Q: What surface does this nanobody cover on its target, an orphan protein from Shewanella?
The target sequence: MLMTPEFATQITRKLMPDEELIAAVLNRPRGIFTCNILSLAEFHYFIQGTRQSLPSVNFSLLEQWLRETIGDRFLADQIAEIEAQDVCFIDKCKLTIPVVESRLLEAYSILELEKQD
The starting nanobody: QVQLVESGGGLVQAGGSLRLSCAASGSISRNNAMGWYRQAPGKQRELVATITYLGTTNYADSVKGRFTISRDNAKNTVYLQMNSLKPEDTAVYYCRHFEFLKYGADFYWGQGTQVTVSS

A: It covers a mostly helical face. One stretch of the target supplies E42, H44 and Y45, and another runs from E101 through L105, Y108, S109, E112 and L113 to Q116, mixing acidic and hydrophobic side chains. The nanobody meets them with its CDR loops and part of its framework. Numbering is sequential along each chain, not by an antibody scheme. Every structure here is a prediction, and each edit's effect is inferred from a computed assessment of the interface, not measured.

Q: The starting nanobody is the baseline, the best design so far. What happens when the first trial edits it with T52A and A105S?

A: T52, in CDR2, hydrogen-bonds to and packs against target E101, while A105, in CDR3, rests on target Y108. The pair ranks worse. Both new residues keep the packing, but alanine cannot make the hydrogen bond. That loss or serine's added polarity could be responsible.

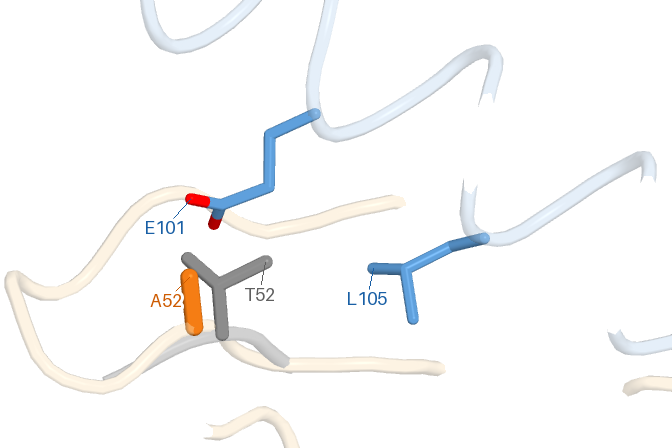
T52A near target E101 and L105, with the old side chain gray, the new one orange and target residues blue, as in the other close-ups. Only one of the repeated predictions is pictured each time, with dashes for its possible hydrogen bonds; the text goes by what most predictions agree on, which may be fewer bonds.

Q: What about T52R, at that same contact with target E101?

A: Predicted affinity decreases sharply. The arginine forms a salt bridge with target E101 and a hydrogen bond to target Q48, so the contacts don't explain the loss. Its bulk may be awkward in these surroundings.

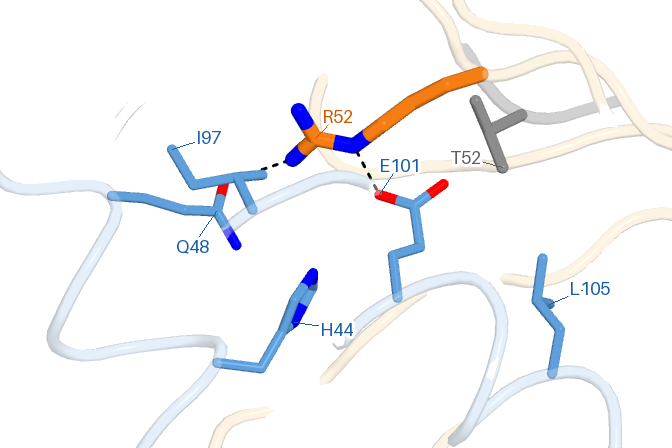
T52R with target H44, Q48, I97, E101 and L105.

Q: And T52R together with F98L?

A: F98, in CDR3, lies against target L105 and S109. This variant ranks about level with the baseline, which stays. L98 packs on target Y108, and R52 now lies along target P98, E101 and S102, hydrogen-bonding to the P98 backbone. Binder R96 also loses its salt bridge to target E112. Since T52R alone does so poorly, leucine appears to compensate.

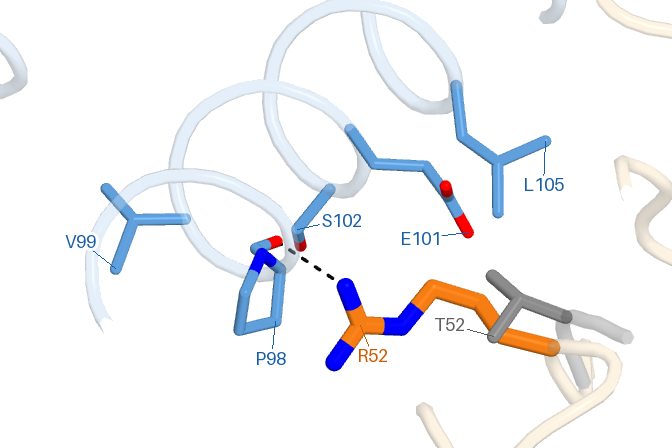
T52R with target P98, V99, E101, S102 and L105.

Q: What does G104M do in CDR3?

A: The glycine only grazes target A41 and Y108. The edit is a predicted loss. Methionine makes the same faint contacts, so its size buys nothing.

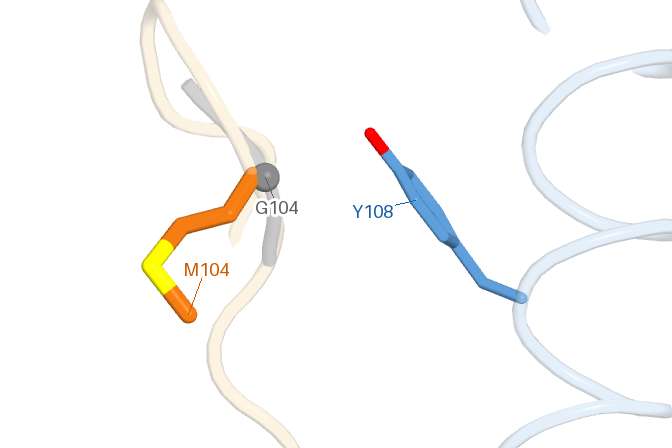
G104M beside target Y108.

Q: And G104S, a smaller edit at that lightly touching position?

A: It too is a poorer predicted binder. Serine just brushes target Y108, though contacts appear elsewhere, including a hydrogen bond from binder N31 to target Q48. Both results suggest that the loop benefits from glycine's backbone freedom.

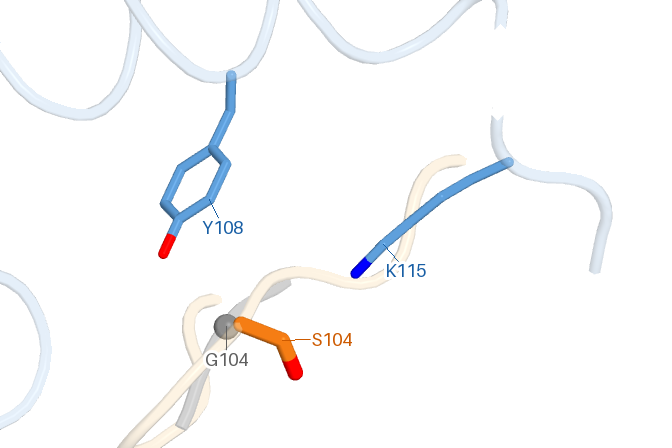
G104S with target Y108 and K115.

Q: How does R96Q fare?

A: R96, at the base of CDR3, packs against target E112 and forms a salt bridge with it. The edit brings a large predicted gain and becomes the baseline. Glutamine has no steady target contact, but binder W109 now packs on and hydrogen-bonds to target E112, and binder F107 reaches target S109, while binder F100 leaves target Y108. Removing the long, charged side chain probably lets its aromatic neighbours settle better against the helix.

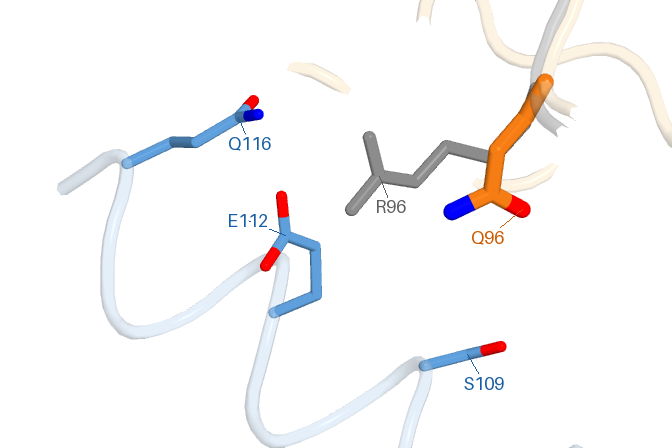
R96Q with target S109, E112 and Q116.

Q: With Q96 in place, what about L54Y?

A: L54, in CDR2, has only glancing contact with target I97 and E101. The variant ranks worse. Tyrosine finds no steady partner, perhaps because its rigid ring cannot turn toward this patch.

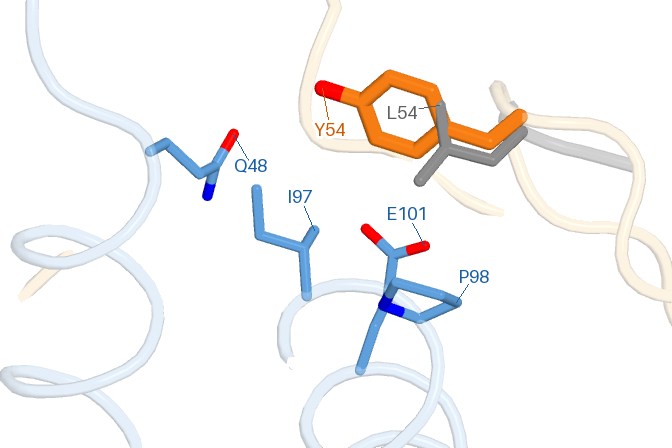
L54Y with target Q48, I97, P98 and E101.

Q: What if L54R and K102R come together?

A: Besides that lightly engaged leucine, this changes CDR3's K102, which packs on target E42 and Y45 and makes a backbone-to-backbone hydrogen bond with E42. Predicted affinity increases, and both edits are carried forward. R54 packs on target I97 and E101, forms a salt bridge with E101 and hydrogen-bonds to target Q48. R102 keeps the lysine's contacts and adds a salt bridge to target E42. Long, positive side chains plausibly suit both acidic sites, though this trial cannot divide the credit.

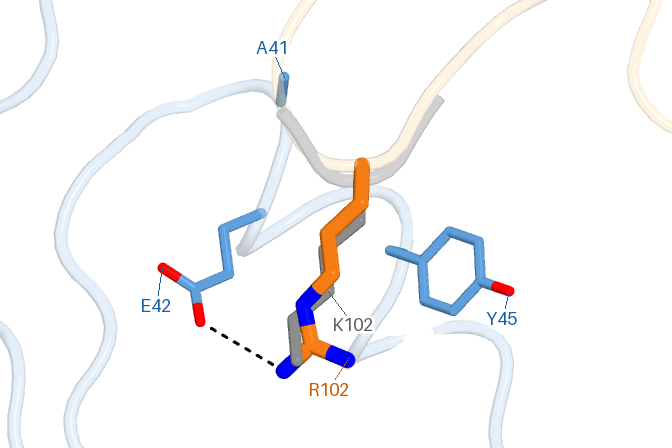
K102R with target A41, E42 and Y45.

Q: How does that baseline respond to T52E with F98S?

A: Here T52 packs on target E101, and F98 on target L105 and Y108. The variant is predicted to bind more weakly. E52 hydrogen-bonds to target S102 but puts a negative charge beside target E101. S98 scarcely reaches target L105, and binder R54 loses its bond to target Q48. Charge repulsion and lost hydrophobic packing are both plausible causes.

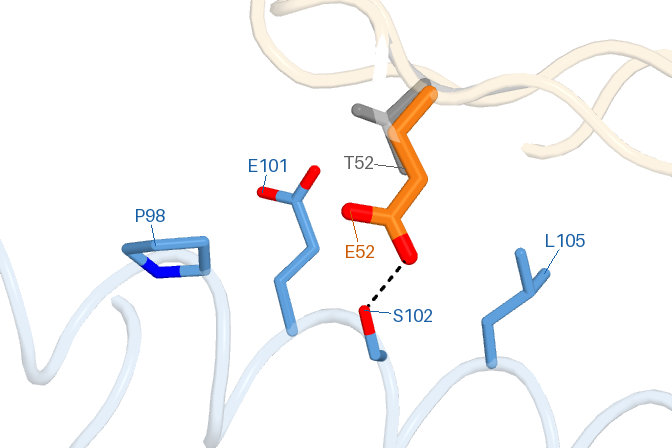
T52E with target P98, E101, S102 and L105.

Q: What about F107H?

A: This CDR3 phenylalanine lies across target Y108, S109 and E112. The ranking is essentially unchanged, and the baseline keeps F107. Histidine still packs on target Y108 and E112, suggesting that a smaller, more polar ring does much the same job.

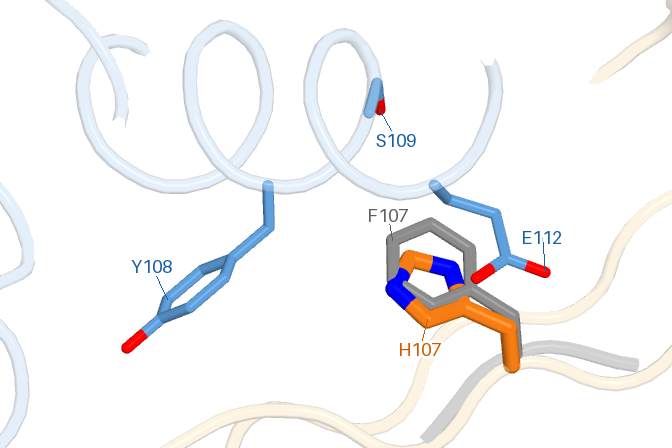
F107H with target Y108, S109 and E112.

Q: And R54T combined with L101T?

A: R54 engages target Q48, I97 and E101, whereas CDR3's L101 only skims target A41. The result is a predicted loss. T101 remains marginal, and T54 hardly reaches target E101. Losing the arginine's contacts is the likelier cause, though the two edits aren't separated.

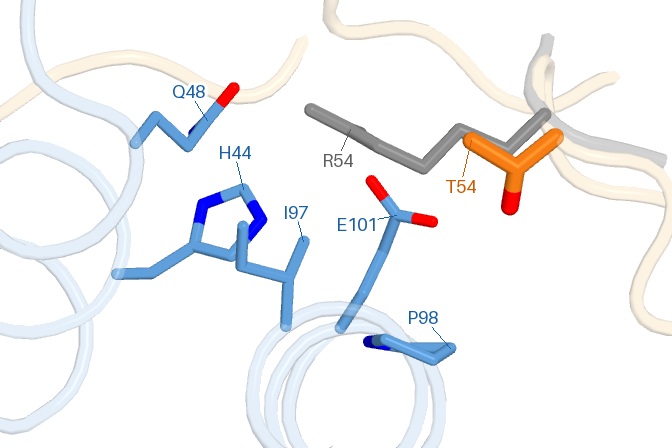
R54T with target H44, Q48, I97, P98 and E101.

Q: What does T56I do in CDR2?

A: The threonine sits at the edge of the interface, faintly touching target P98 and S102. Predicted affinity decreases. Isoleucine packs on target P98, and binder T52 regains its hydrogen bond to target E101, so the contacts leave this loss unexplained.

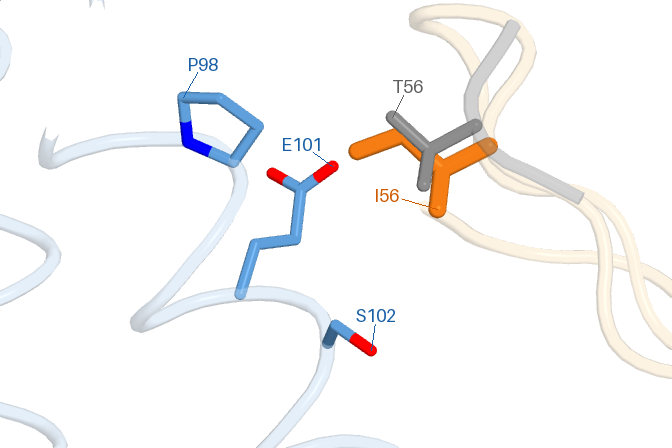
T56I with target P98, E101 and S102.

Q: What happens with F98D and Y103R?

A: F98 covers target L105 and Y108, and CDR3's Y103 packs on and hydrogen-bonds to target E42. The variant ranks far worse. It has no reliably predicted placement, so its contacts cannot be read. Burying aspartate against hydrophobic residues would be costly, but removing the tyrosine may also matter.

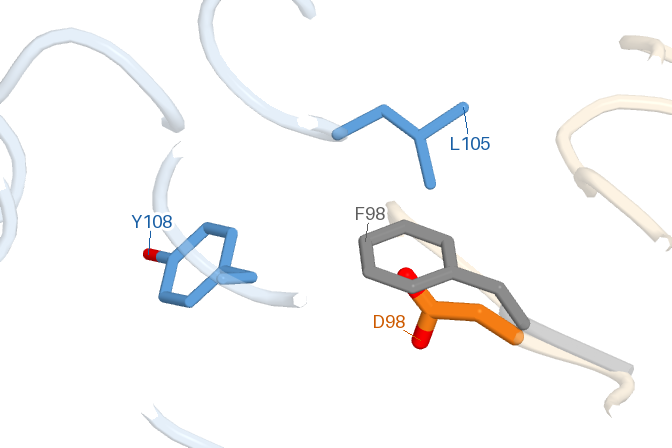
F98D with target L105 and Y108, the variant laid onto the earlier design's pose.

Q: How about R54H by itself?

A: Again the edit replaces the arginine spanning target Q48, I97 and E101. It gives a poorer predicted binder. Histidine hydrogen-bonds to target E101, as does binder T52, but the salt bridge and the arginine's other contacts disappear. This single edit supports the value of arginine's reach and charge here.

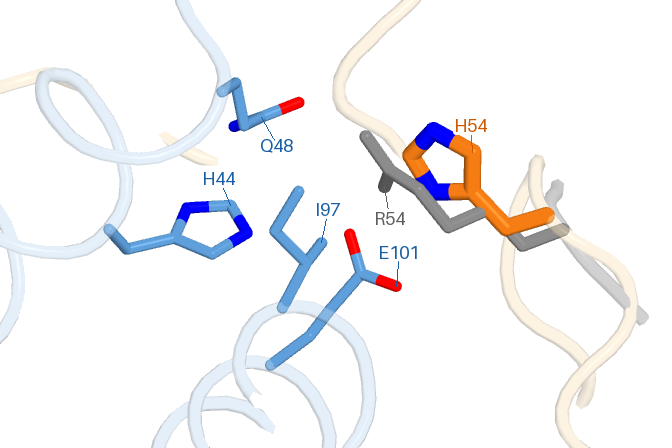
R54H with target H44, Q48, I97 and E101.

Q: What about F100A with R102Y?

A: F100, in CDR3, nestles among target H44, E101, L104 and L105, and R102 holds target E42 and Y45. Predicted affinity decreases steeply. The prediction no longer settles on a dependable binding arrangement. Removing a central ring and a salt bridge together probably strips too much from CDR3, though their shares are unknown.

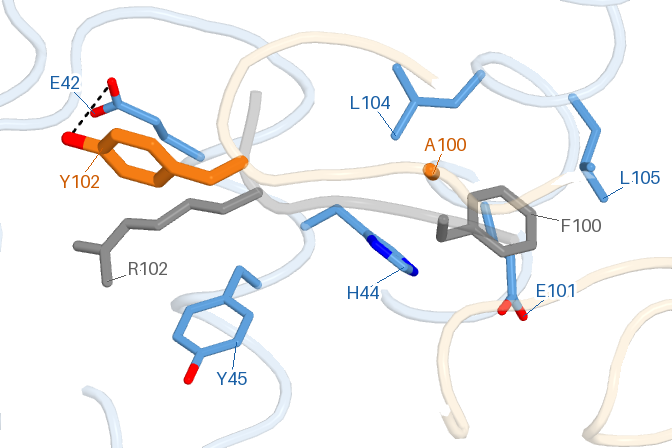
R102Y and F100A with target E42, H44, Y45, E101, L104 and L105.

Q: And F98L on its own?

A: The phenylalanine still rests on target L105 and Y108. This variant is predicted to bind more tightly and becomes the baseline. Leucine packs on target Y108, and binder F100 regains its own contact with that tyrosine. A smaller hydrophobic residue may give F100 room, in keeping with the earlier hint that leucine offsets T52R.

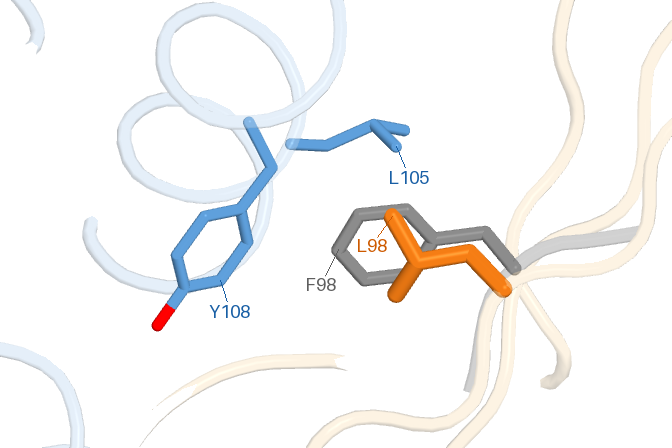
F98L with target L105 and Y108.

Q: What does L101P do to that design?

A: Binder L101 makes only slight contact with target A41. The predicted loss is large. Proline touches A41 just as lightly, but neighbouring binder R102 loses its backbone hydrogen bond to target E42. Proline's constrained backbone probably bends the loop out of position.

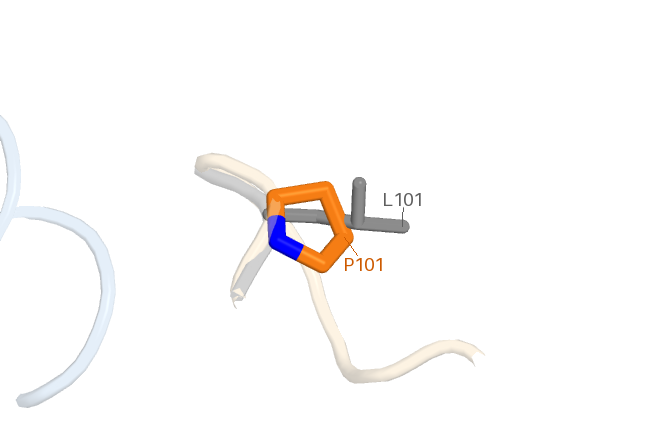
L101P, with no target residue close enough to be drawn.

Q: And T50M with A105M?

A: T50, in CDR2, packs on target L105, and binder A105 on target Y108. The pair ranks much worse. The methionines keep those partners, and a few contacts appear elsewhere, including binder W109 against target Q116. Nothing there explains the loss, though larger side chains may crowd one or both sites.

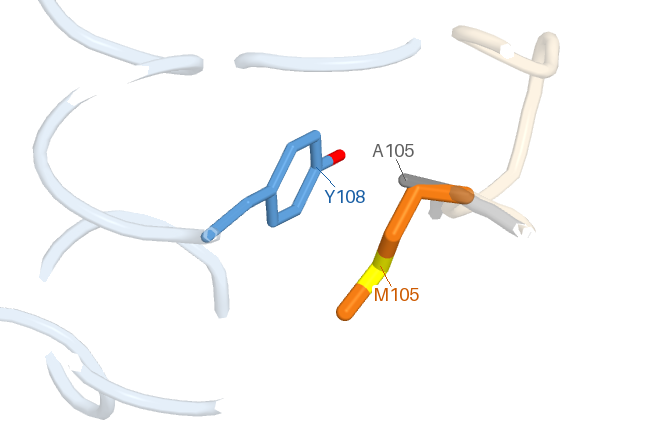
A105M beside target Y108.

Q: Which design comes out best overall?

A: The one carrying L54R, R96Q, F98L and K102R. It ranks far better than the start and has a confidently predicted interface.
Its sequence: QVQLVESGGGLVQAGGSLRLSCAASGSISRNNAMGWYRQAPGKQRELVATITYRGTTNYADSVKGRFTISRDNAKNTVYLQMNSLKPEDTAVYYCQHLEFLRYGADFYWGQGTQVTVSS

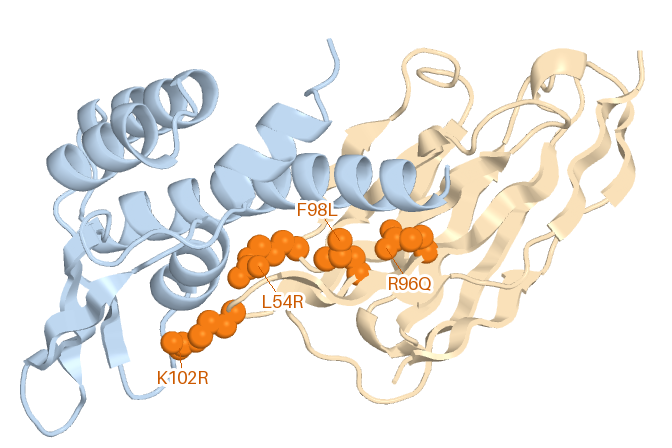
The whole final complex, with the target pale blue, the binder pale orange and side chains that differ from the start as orange spheres.

Q: So what does this target want from a binder?

A: The predictions favor a closely fitted hydrophobic centre with positive charges at its edges. Binder F100 spans target H44, E101, L105 and Y108. Leucine at binder 98 and a ring at 107 also meet target Y108, while small residues, binder A33, T50 and A105, lie against target L105 or Y108. Arginine at binder 54 pairs with target E101, and arginine at 102 with target E42, supported by a backbone hydrogen bond and binder Y103.

Near target E112, they favor neutral glutamine at binder 96, with framework W109 making the contact. Framework Y37 and R45 cover target L113, and framework Q44 hydrogen-bonds to target D117.

They disfavor proline at binder 101, replacing binder G104, and isoleucine at binder 56. Less certainly, because those edits come in pairs, they disfavor polar residues at binder 98, bulk at 50 or 105, and trimming F100. Threonine remains the safest choice at binder 52, where arginine alone ranks far worse despite its salt bridge. A charge pair seems to help only where the side chain also fits.